# Shaping an antibody Fv against a DUF3237 domain-containing protein

The target is a DUF3237 domain-containing protein from Terrabacteria group bacterium ANGP1, and the sequence used may represent one domain of it.

Target sequence: MRLEPLCRLEMQYEPDAAWLRPYGDKEGAAFGYGRGTVEGPRLRGKGVWANHPRRREDGVWCPDCHGFITTDEGVKIIFTLQGYSIDEATPAVRRAIVAAIWFRAQDERYRWLNYHICVGEGEIDETTEMWWFNISAVVNETAVAPPKIAWAKAPWA

The site spans several strands and their adjoining loops, and the binder is an antibody Fv.

Starting design: VH: QVQLVESGGGVVQPGRSLRLSCAASGFTSGDKPAHWVRQTTGKGLEWVAIIKSDDGKKYYADSVKGRLTISRDNSKNTLYLQMNSLRVEDTALYYCARVARSTDPKKWNQIIWGQGTMVTVSS VL: DIQMTQSPSTLSASVGDRVTITCRASQSVKDYLAWYQQKPGKAPNLLIYKASYLQSGVPSRFSGSGSGTEFTLTISSLQPDDFATYYCQQTNSTYTFGQGTRVEIK

Three stretches of the target make up most of the site: R8 to P15, D87 to R94, and the largely polar and acidic run from E123 to W132. Binder residues always carry the prefix VH or VL, and unprefixed residues belong to the target. Numbering is sequential along each chain and follows no antibody scheme. All structures and outcomes here are computed, and none reflects a measured affinity.

Each candidate is compared with the parent sequence, meaning the best design up to that point.

## Candidate 1: VH N109->F

With VH N109->F in CDR-H3, predicted affinity rises. The asparagine only grazes T127, whereas the phenylalanine lies against both T127 and T128. Threonine methyl groups offer a small nonpolar surface, which the ring probably covers better. The gain comes even though VH K32 loses its hydrogen bond to the E126 backbone and its salt bridge with E129. The mutation enters the parent sequence.

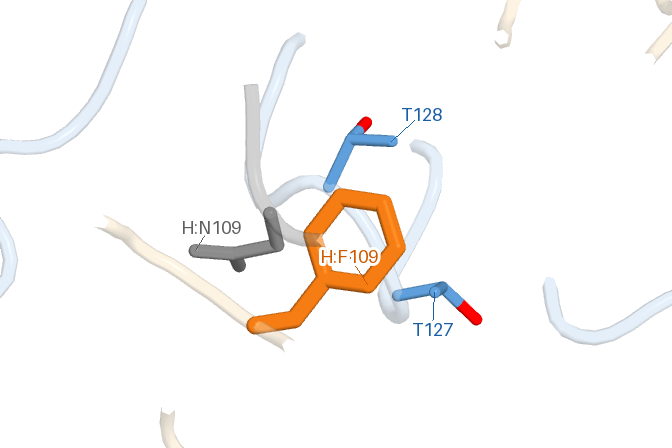
VH N109->F beside T127 and T128, with the old side chain in gray, the new one in orange and target residues in blue. Each close-up shows one of several predicted models, with close polar atoms joined by dashes; a bond that most other predictions lack is treated as absent in the text.

## Candidate 2: VL Y32->K and VL Y49->L

Combining VL Y32->K in CDR-L1 with the framework mutation VL Y49->L makes the Fv far less likely to bind, by the model. In the parent sequence, VL Y32 rests on R94 and E123 and hydrogen-bonds to E123 and W132, while VL Y49 covers T128. The candidate cannot be placed reliably on the target, so its new contacts are unknown. Losing either ring could matter, and both mutations are discarded.

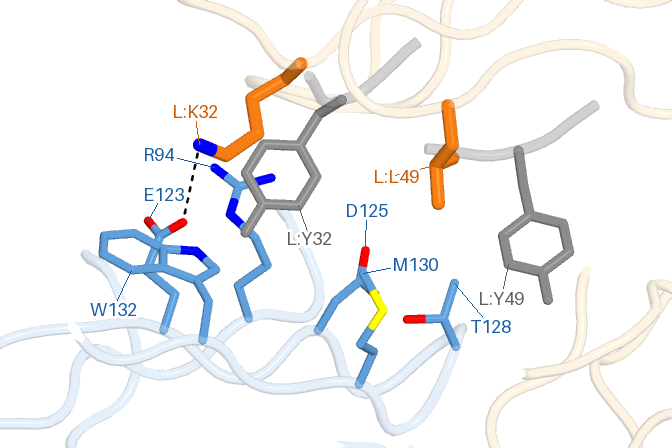
VL Y32->K and VL Y49->L, shown with R94, E123, T128 and W132.

## Candidate 3: VH D31->N and VL Y95->N

The pair VH D31->N and VL Y95->N is predicted to be harmful. Neutralizing the CDR-H1 aspartate removes its salt bridge with R21. In CDR-L3, the tyrosine covers P91 and A92 and hydrogen-bonds to the P91 backbone, but the shorter asparagine hardly reaches P91. A new VH R101 salt bridge with E129 and a backbone hydrogen bond between VL S93 and A92 apparently fail to compensate. Neither mutation is kept.

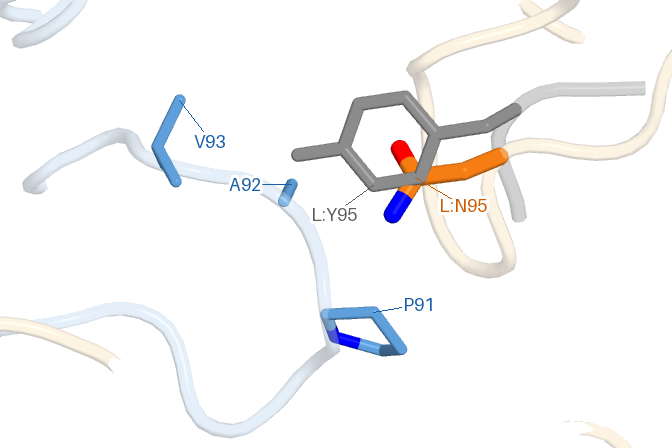
VL Y95->N next to P91, A92 and V93.

## Candidate 4: VH I50->W and VL T94->V

When VH I50->W accompanies VL T94->V, the modelled interaction gets much weaker. The CDR-H2 isoleucine sits against P91. The tryptophan instead meets V93 and E126, while the CDR-L3 valine touches P91 more fully than threonine does.

The Fv shifts, costing VH K52 its hydrogen bonds to the T90 and A92 backbones, separating VH Y59 from T90, and bringing VH D54 near the like-charged E126. The indole may be too bulky here, although its effect is not isolated. The parent sequence stands.

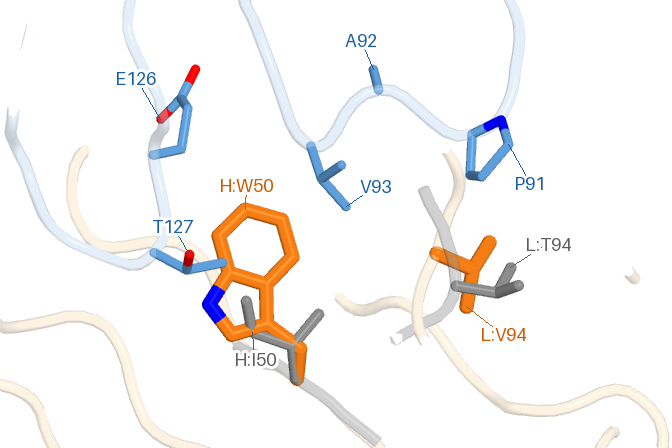
VH I50->W and VL T94->V near P91, V93 and E126, with the old binder superimposed on the new pose.

## Candidate 5: VH W108->E and VL Y32->L

An Fv carrying VH W108->E and VL Y32->L is expected to be a much weaker binder. The CDR-H3 tryptophan leans on Q12 and P15, but glutamate finds no lasting partner. The leucine still touches R94 yet lacks the hydroxyl that bonds to E123 and W132. Either loss could outweigh the new contacts of VH R101 with Y13 and E129, and the pair is dropped.

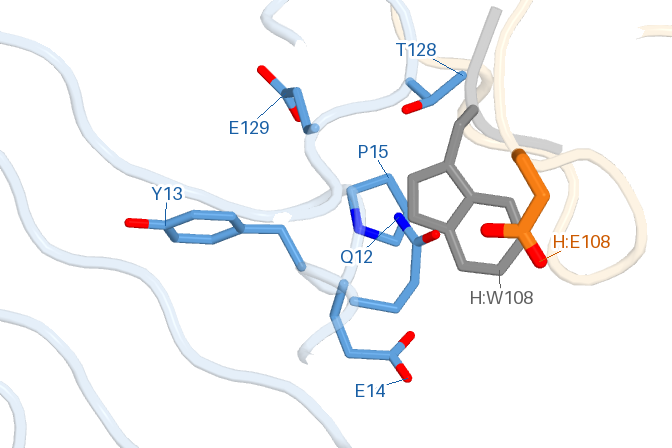
VH W108->E with Q12, E14, P15 and E129.

## Candidate 6: VH W108->Y and VL N92->D

Predicted affinity stays about level with VH W108->Y and VL N92->D. The smaller ring retains Q12 and gives up P15. In CDR-L3, aspartate preserves the backbone hydrogen bond to R94 and replaces the side-chain hydrogen bond with a salt bridge. These changes may cancel, or each may be minor. The parent sequence is unchanged.

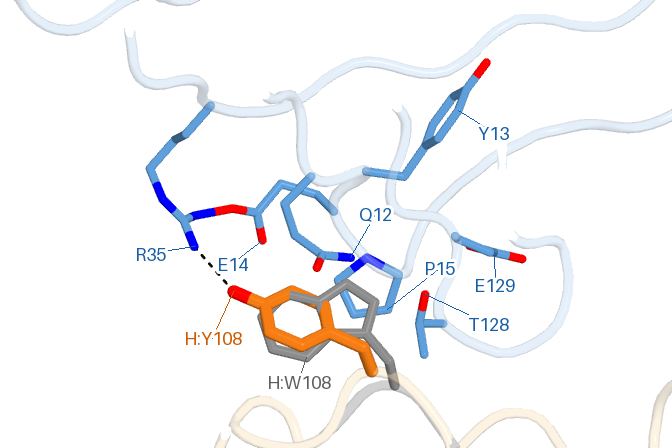
VH W108->Y alongside Q12, Y13, E14 and P15.

## Candidate 7: VH W108->R and VL K30->R

With VH W108->R and VL K30->R, the modelled interaction gets stronger. VH R108 loses the tryptophan's contact with P15 but stays against Q12 and hydrogen-bonds to the Y13 backbone. Arginine plausibly suits this spot because it joins a long aliphatic stem to a hydrogen-donating tip. VL R30, like the lysine, pairs with E123 while lying near the positive R94, and VH R101 gains a salt bridge with E129. The credit cannot be divided, and both mutations are carried forward.

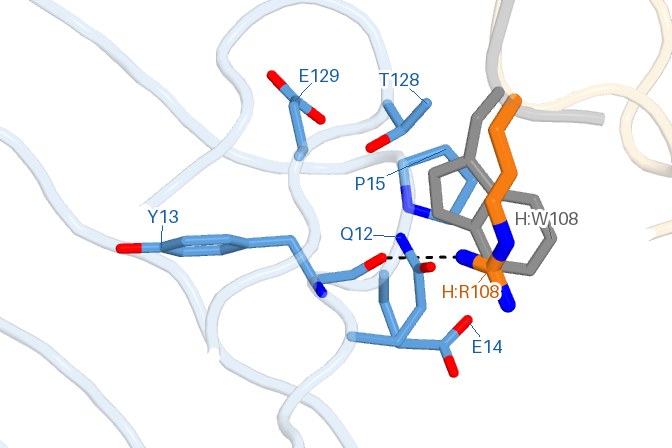
VH W108->R beside Q12, Y13, E14 and P15.

## Candidate 8: VH F109->N and VL N92->D

Predicted affinity falls when the reversion VH F109->N is combined with VL N92->D. The ring's close fit on T127 and T128 gives way to glancing contacts, and VH V99 also parts from T127. The aspartate again forms a salt bridge with R94. Since it appears in candidate 6 without evident cost, the missing phenylalanine is the likelier cause. Neither mutation is retained.

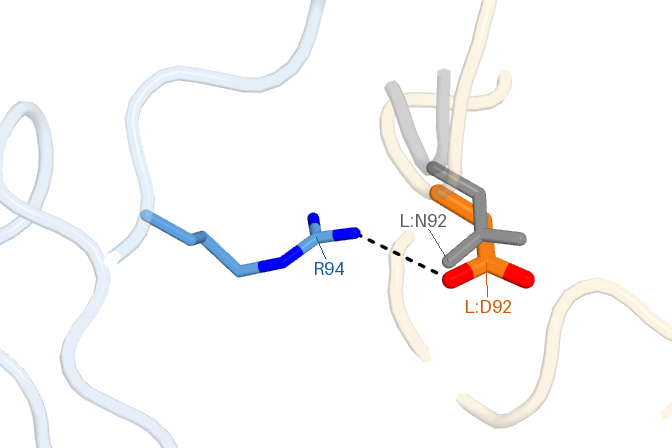
VL N92->D next to R94.

## Candidate 9: VL Y53->Q and VL Y95->N

Together, VL Y53->Q and VL Y95->N are predicted to be harmless, though no improvement. The CDR-L2 glutamine loses the tyrosine's contact with M130. The asparagine gives up hydrogen bonds to the P91 and V93 backbones and most of the contact with that loop, while VL S93 gains a backbone bond to A92.

The contacts do not readily explain why so much can be lost. The result hints that VH D31->N accounts for candidate 3, although the backgrounds differ. The parent sequence keeps both tyrosines.

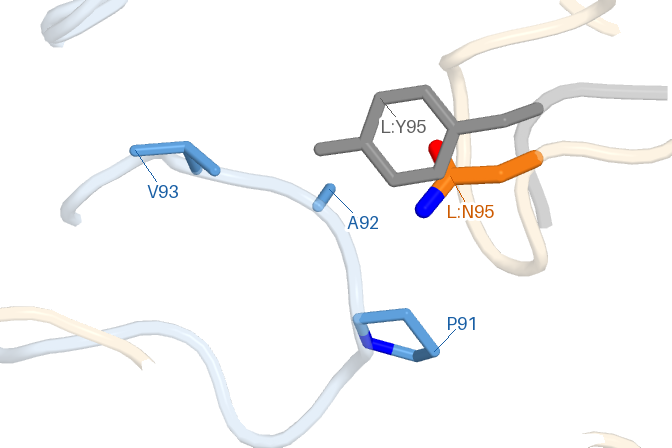
VL Y95->N shown with P91, A92 and V93.

## Candidate 10: VL Y32->R

On its own, VL Y32->R is expected to give a weaker binder. Arginine makes a salt bridge with E123, but it replaces a ring resting on R94 with a positive charge close to that residue. The backbone hydrogen bond from VL T91 to R94 also disappears. A neutral tyrosine seems better suited because it can engage both of these oppositely charged target residues. The mutation is rejected.

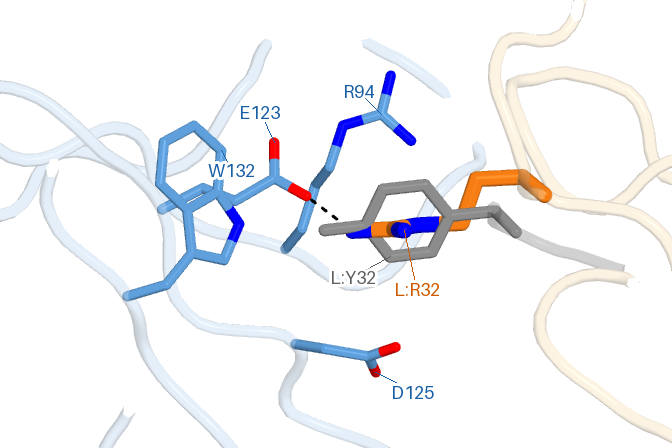
VL Y32->R among R94, E123, D125 and W132.

## Candidate 11: VH R101->Y and VL S93->K

The combination of VH R101->Y and VL S93->K is predicted to be helpful. The CDR-H3 arginine bonds to the P15 backbone and pairs with E129. Tyrosine instead lies across T127 and E129 and hydrogen-bonds to the backbones of E126 and T127, which may give a closer fit to this loop.

VL K93 turns the serine's faint contact into a backbone-to-backbone hydrogen bond with A92. Elsewhere, VL Y32 settles against E123 and VL K50 pairs with E10. Both mutations join the parent sequence, their separate contributions unresolved.

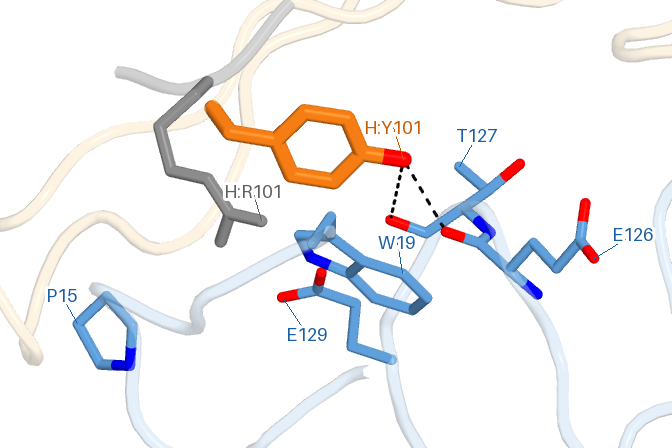
VH R101->Y with P15, E126, T127 and E129.

## Candidate 12: VL R30->W

By the model, VL R30->W leaves the Fv less likely to bind. Tryptophan makes no persistent contact, so the salt bridge with E123 goes unreplaced. The contacts of VL Y32 against E123 and VL K50 with E10 also diminish. A positive charge here appears worthwhile despite the nearby R94, and the arginine stays.

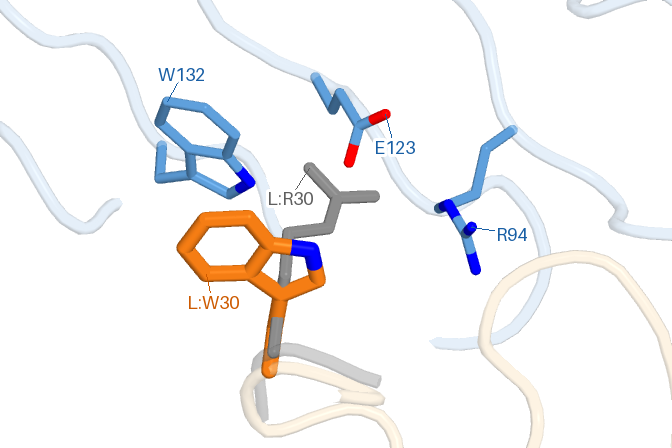
VL R30->W near R94, E123 and W132.

## Candidate 13: VH R108->L

VH R108->L lowers predicted affinity. Leucine fits against Q12 and P15, much as the original tryptophan does. Its side chain cannot supply the hydrogen bond to the Y13 backbone or the salt bridge with E14 that arginine makes in the current parent sequence. This suggests that the charged tip adds something nonpolar contact cannot, and VH R108 is retained.

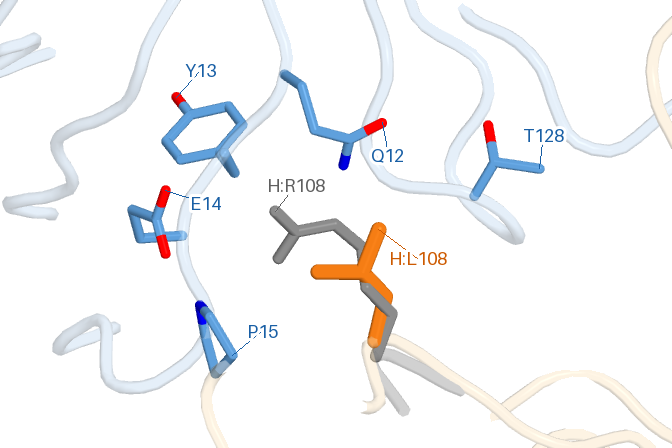
VH R108->L beside Q12, Y13, E14 and P15.

## Candidate 14: VH Y59->K and VH D104->S

With VH Y59->K and VH D104->S, predicted affinity falls sharply. The CDR-H2 tyrosine spans A89, T90 and P91 and hydrogen-bonds to the T90 backbone, whereas lysine merely brushes T90. VH W47 and VH I50 also lose P91, and VH K52 loses its bond to the E88 backbone.

Either residue at VH 104 only skims P15, so removing the tyrosine is the more plausible cause, though it is not tested alone. Both mutations are set aside.

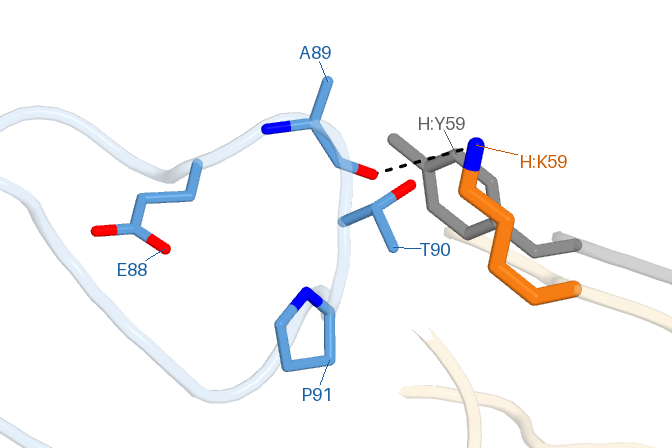
VH Y59->K alongside E88, A89, T90 and P91.

## Candidate 15: VH K57->H and VL K93->S

The modelled interaction is about as strong after VH K57->H and the reversion VL K93->S. The CDR-H2 lysine has only marginal contact with D87, and histidine has no stable partner. Serine loses the backbone bond to A92 at no apparent net cost, which points to VH Y101 as the probable main contributor in candidate 11. The parent sequence remains as it is.

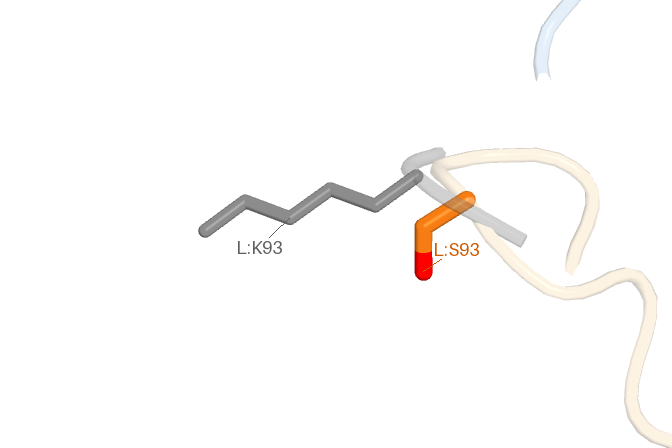
VL K93->S, with no target residue close enough to be drawn.

## Candidate 16: VH K57->H and VL N92->D

Pairing VH K57->H with VL N92->D is predicted to be roughly neutral. Histidine, like lysine, scarcely reaches D87. Aspartate keeps the backbone bond to R94 and adds a salt bridge, while VH Y101 loses its bond to the T127 backbone. The salt bridge may do little more than repay the cost of removing water from its charges. Neither mutation is adopted.

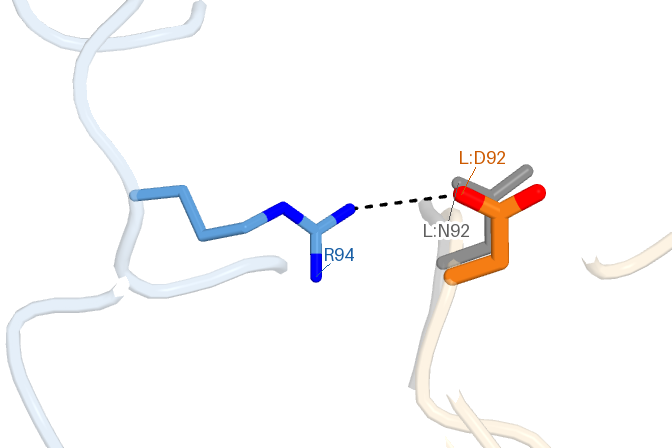
VL N92->D shown with R94.

## Candidate 17: VH G30->D

VH G30->D leaves predicted affinity essentially unchanged. Neither residue at this CDR-H1 position holds a contact with the target, which probably explains the tolerance. VH Y101 loses its bond to T127 and VL Y32 sits less closely on E123, without evident penalty. The mutation is not carried forward.

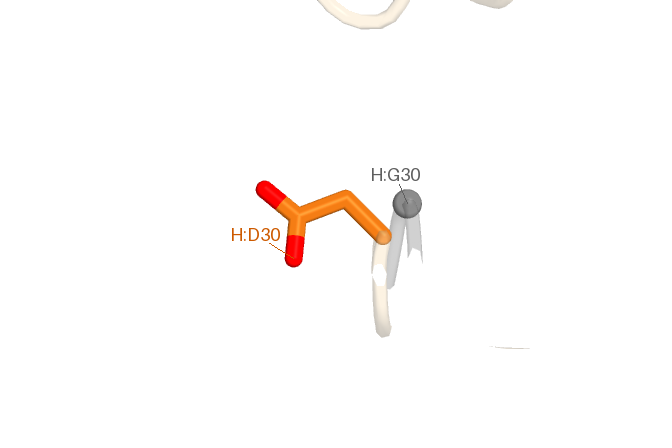
VH G30->D, with no target residue near enough to appear.

## The resulting design

The best design overall is candidate 11, which is expected to be a much stronger binder than the starting Fv and has a confidently predicted interface. It carries VH R101->Y, VH W108->R, VH N109->F, VL K30->R and VL S93->K.

Final design: VH: QVQLVESGGGVVQPGRSLRLSCAASGFTSGDKPAHWVRQTTGKGLEWVAIIKSDDGKKYYADSVKGRLTISRDNSKNTLYLQMNSLRVEDTALYYCARVAYSTDPKKRFQIIWGQGTMVTVSS VL: DIQMTQSPSTLSASVGDRVTITCRASQSVRDYLAWYQQKPGKAPNLLIYKASYLQSGVPSRFSGSGSGTEFTLTISSLQPDDFATYYCQQTNKTYTFGQGTRVEIK

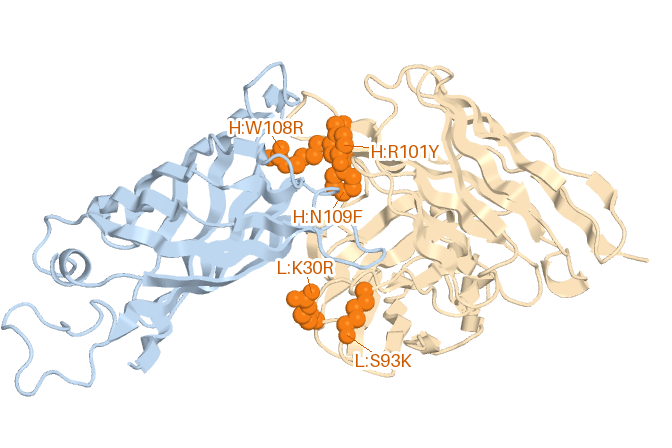
The whole final complex, with the target in pale blue, the binder in pale orange and side chains that differ from the start as orange spheres.

## What this target wants from a binder

The predictions favor aromatic side chains against the target's loops. Tyrosine at VH 101 and phenylalanine at VH 109 cover the region around T127. Tyrosine at VH 59 lies along A89 to P91, supported by VH W47, VH I50 and the hydrogen bonds of VH K52 to the target backbone. At VL 32, tyrosine is preferred, apparently because its ring meets R94 while its hydroxyl reaches E123 and W132.

The models also favor arginine at VH 108, facing Y13 and E14, and a positive residue at VL 30, facing E123. They are more permissive at VH 30, VH 57, VL 53, VL 92 and VL 93, at least for the mutations tried.

The predictions argue against a positive charge at VL 32 and against exchanging the arginines at VH 108 or VL 30 for hydrophobic residues. With less certainty, because the evidence comes from paired mutations, they also discourage extra bulk at VH 50 and loss of the ring at VH 59. An added salt bridge does not by itself ensure higher predicted affinity, especially when it displaces a well-fitted aromatic ring.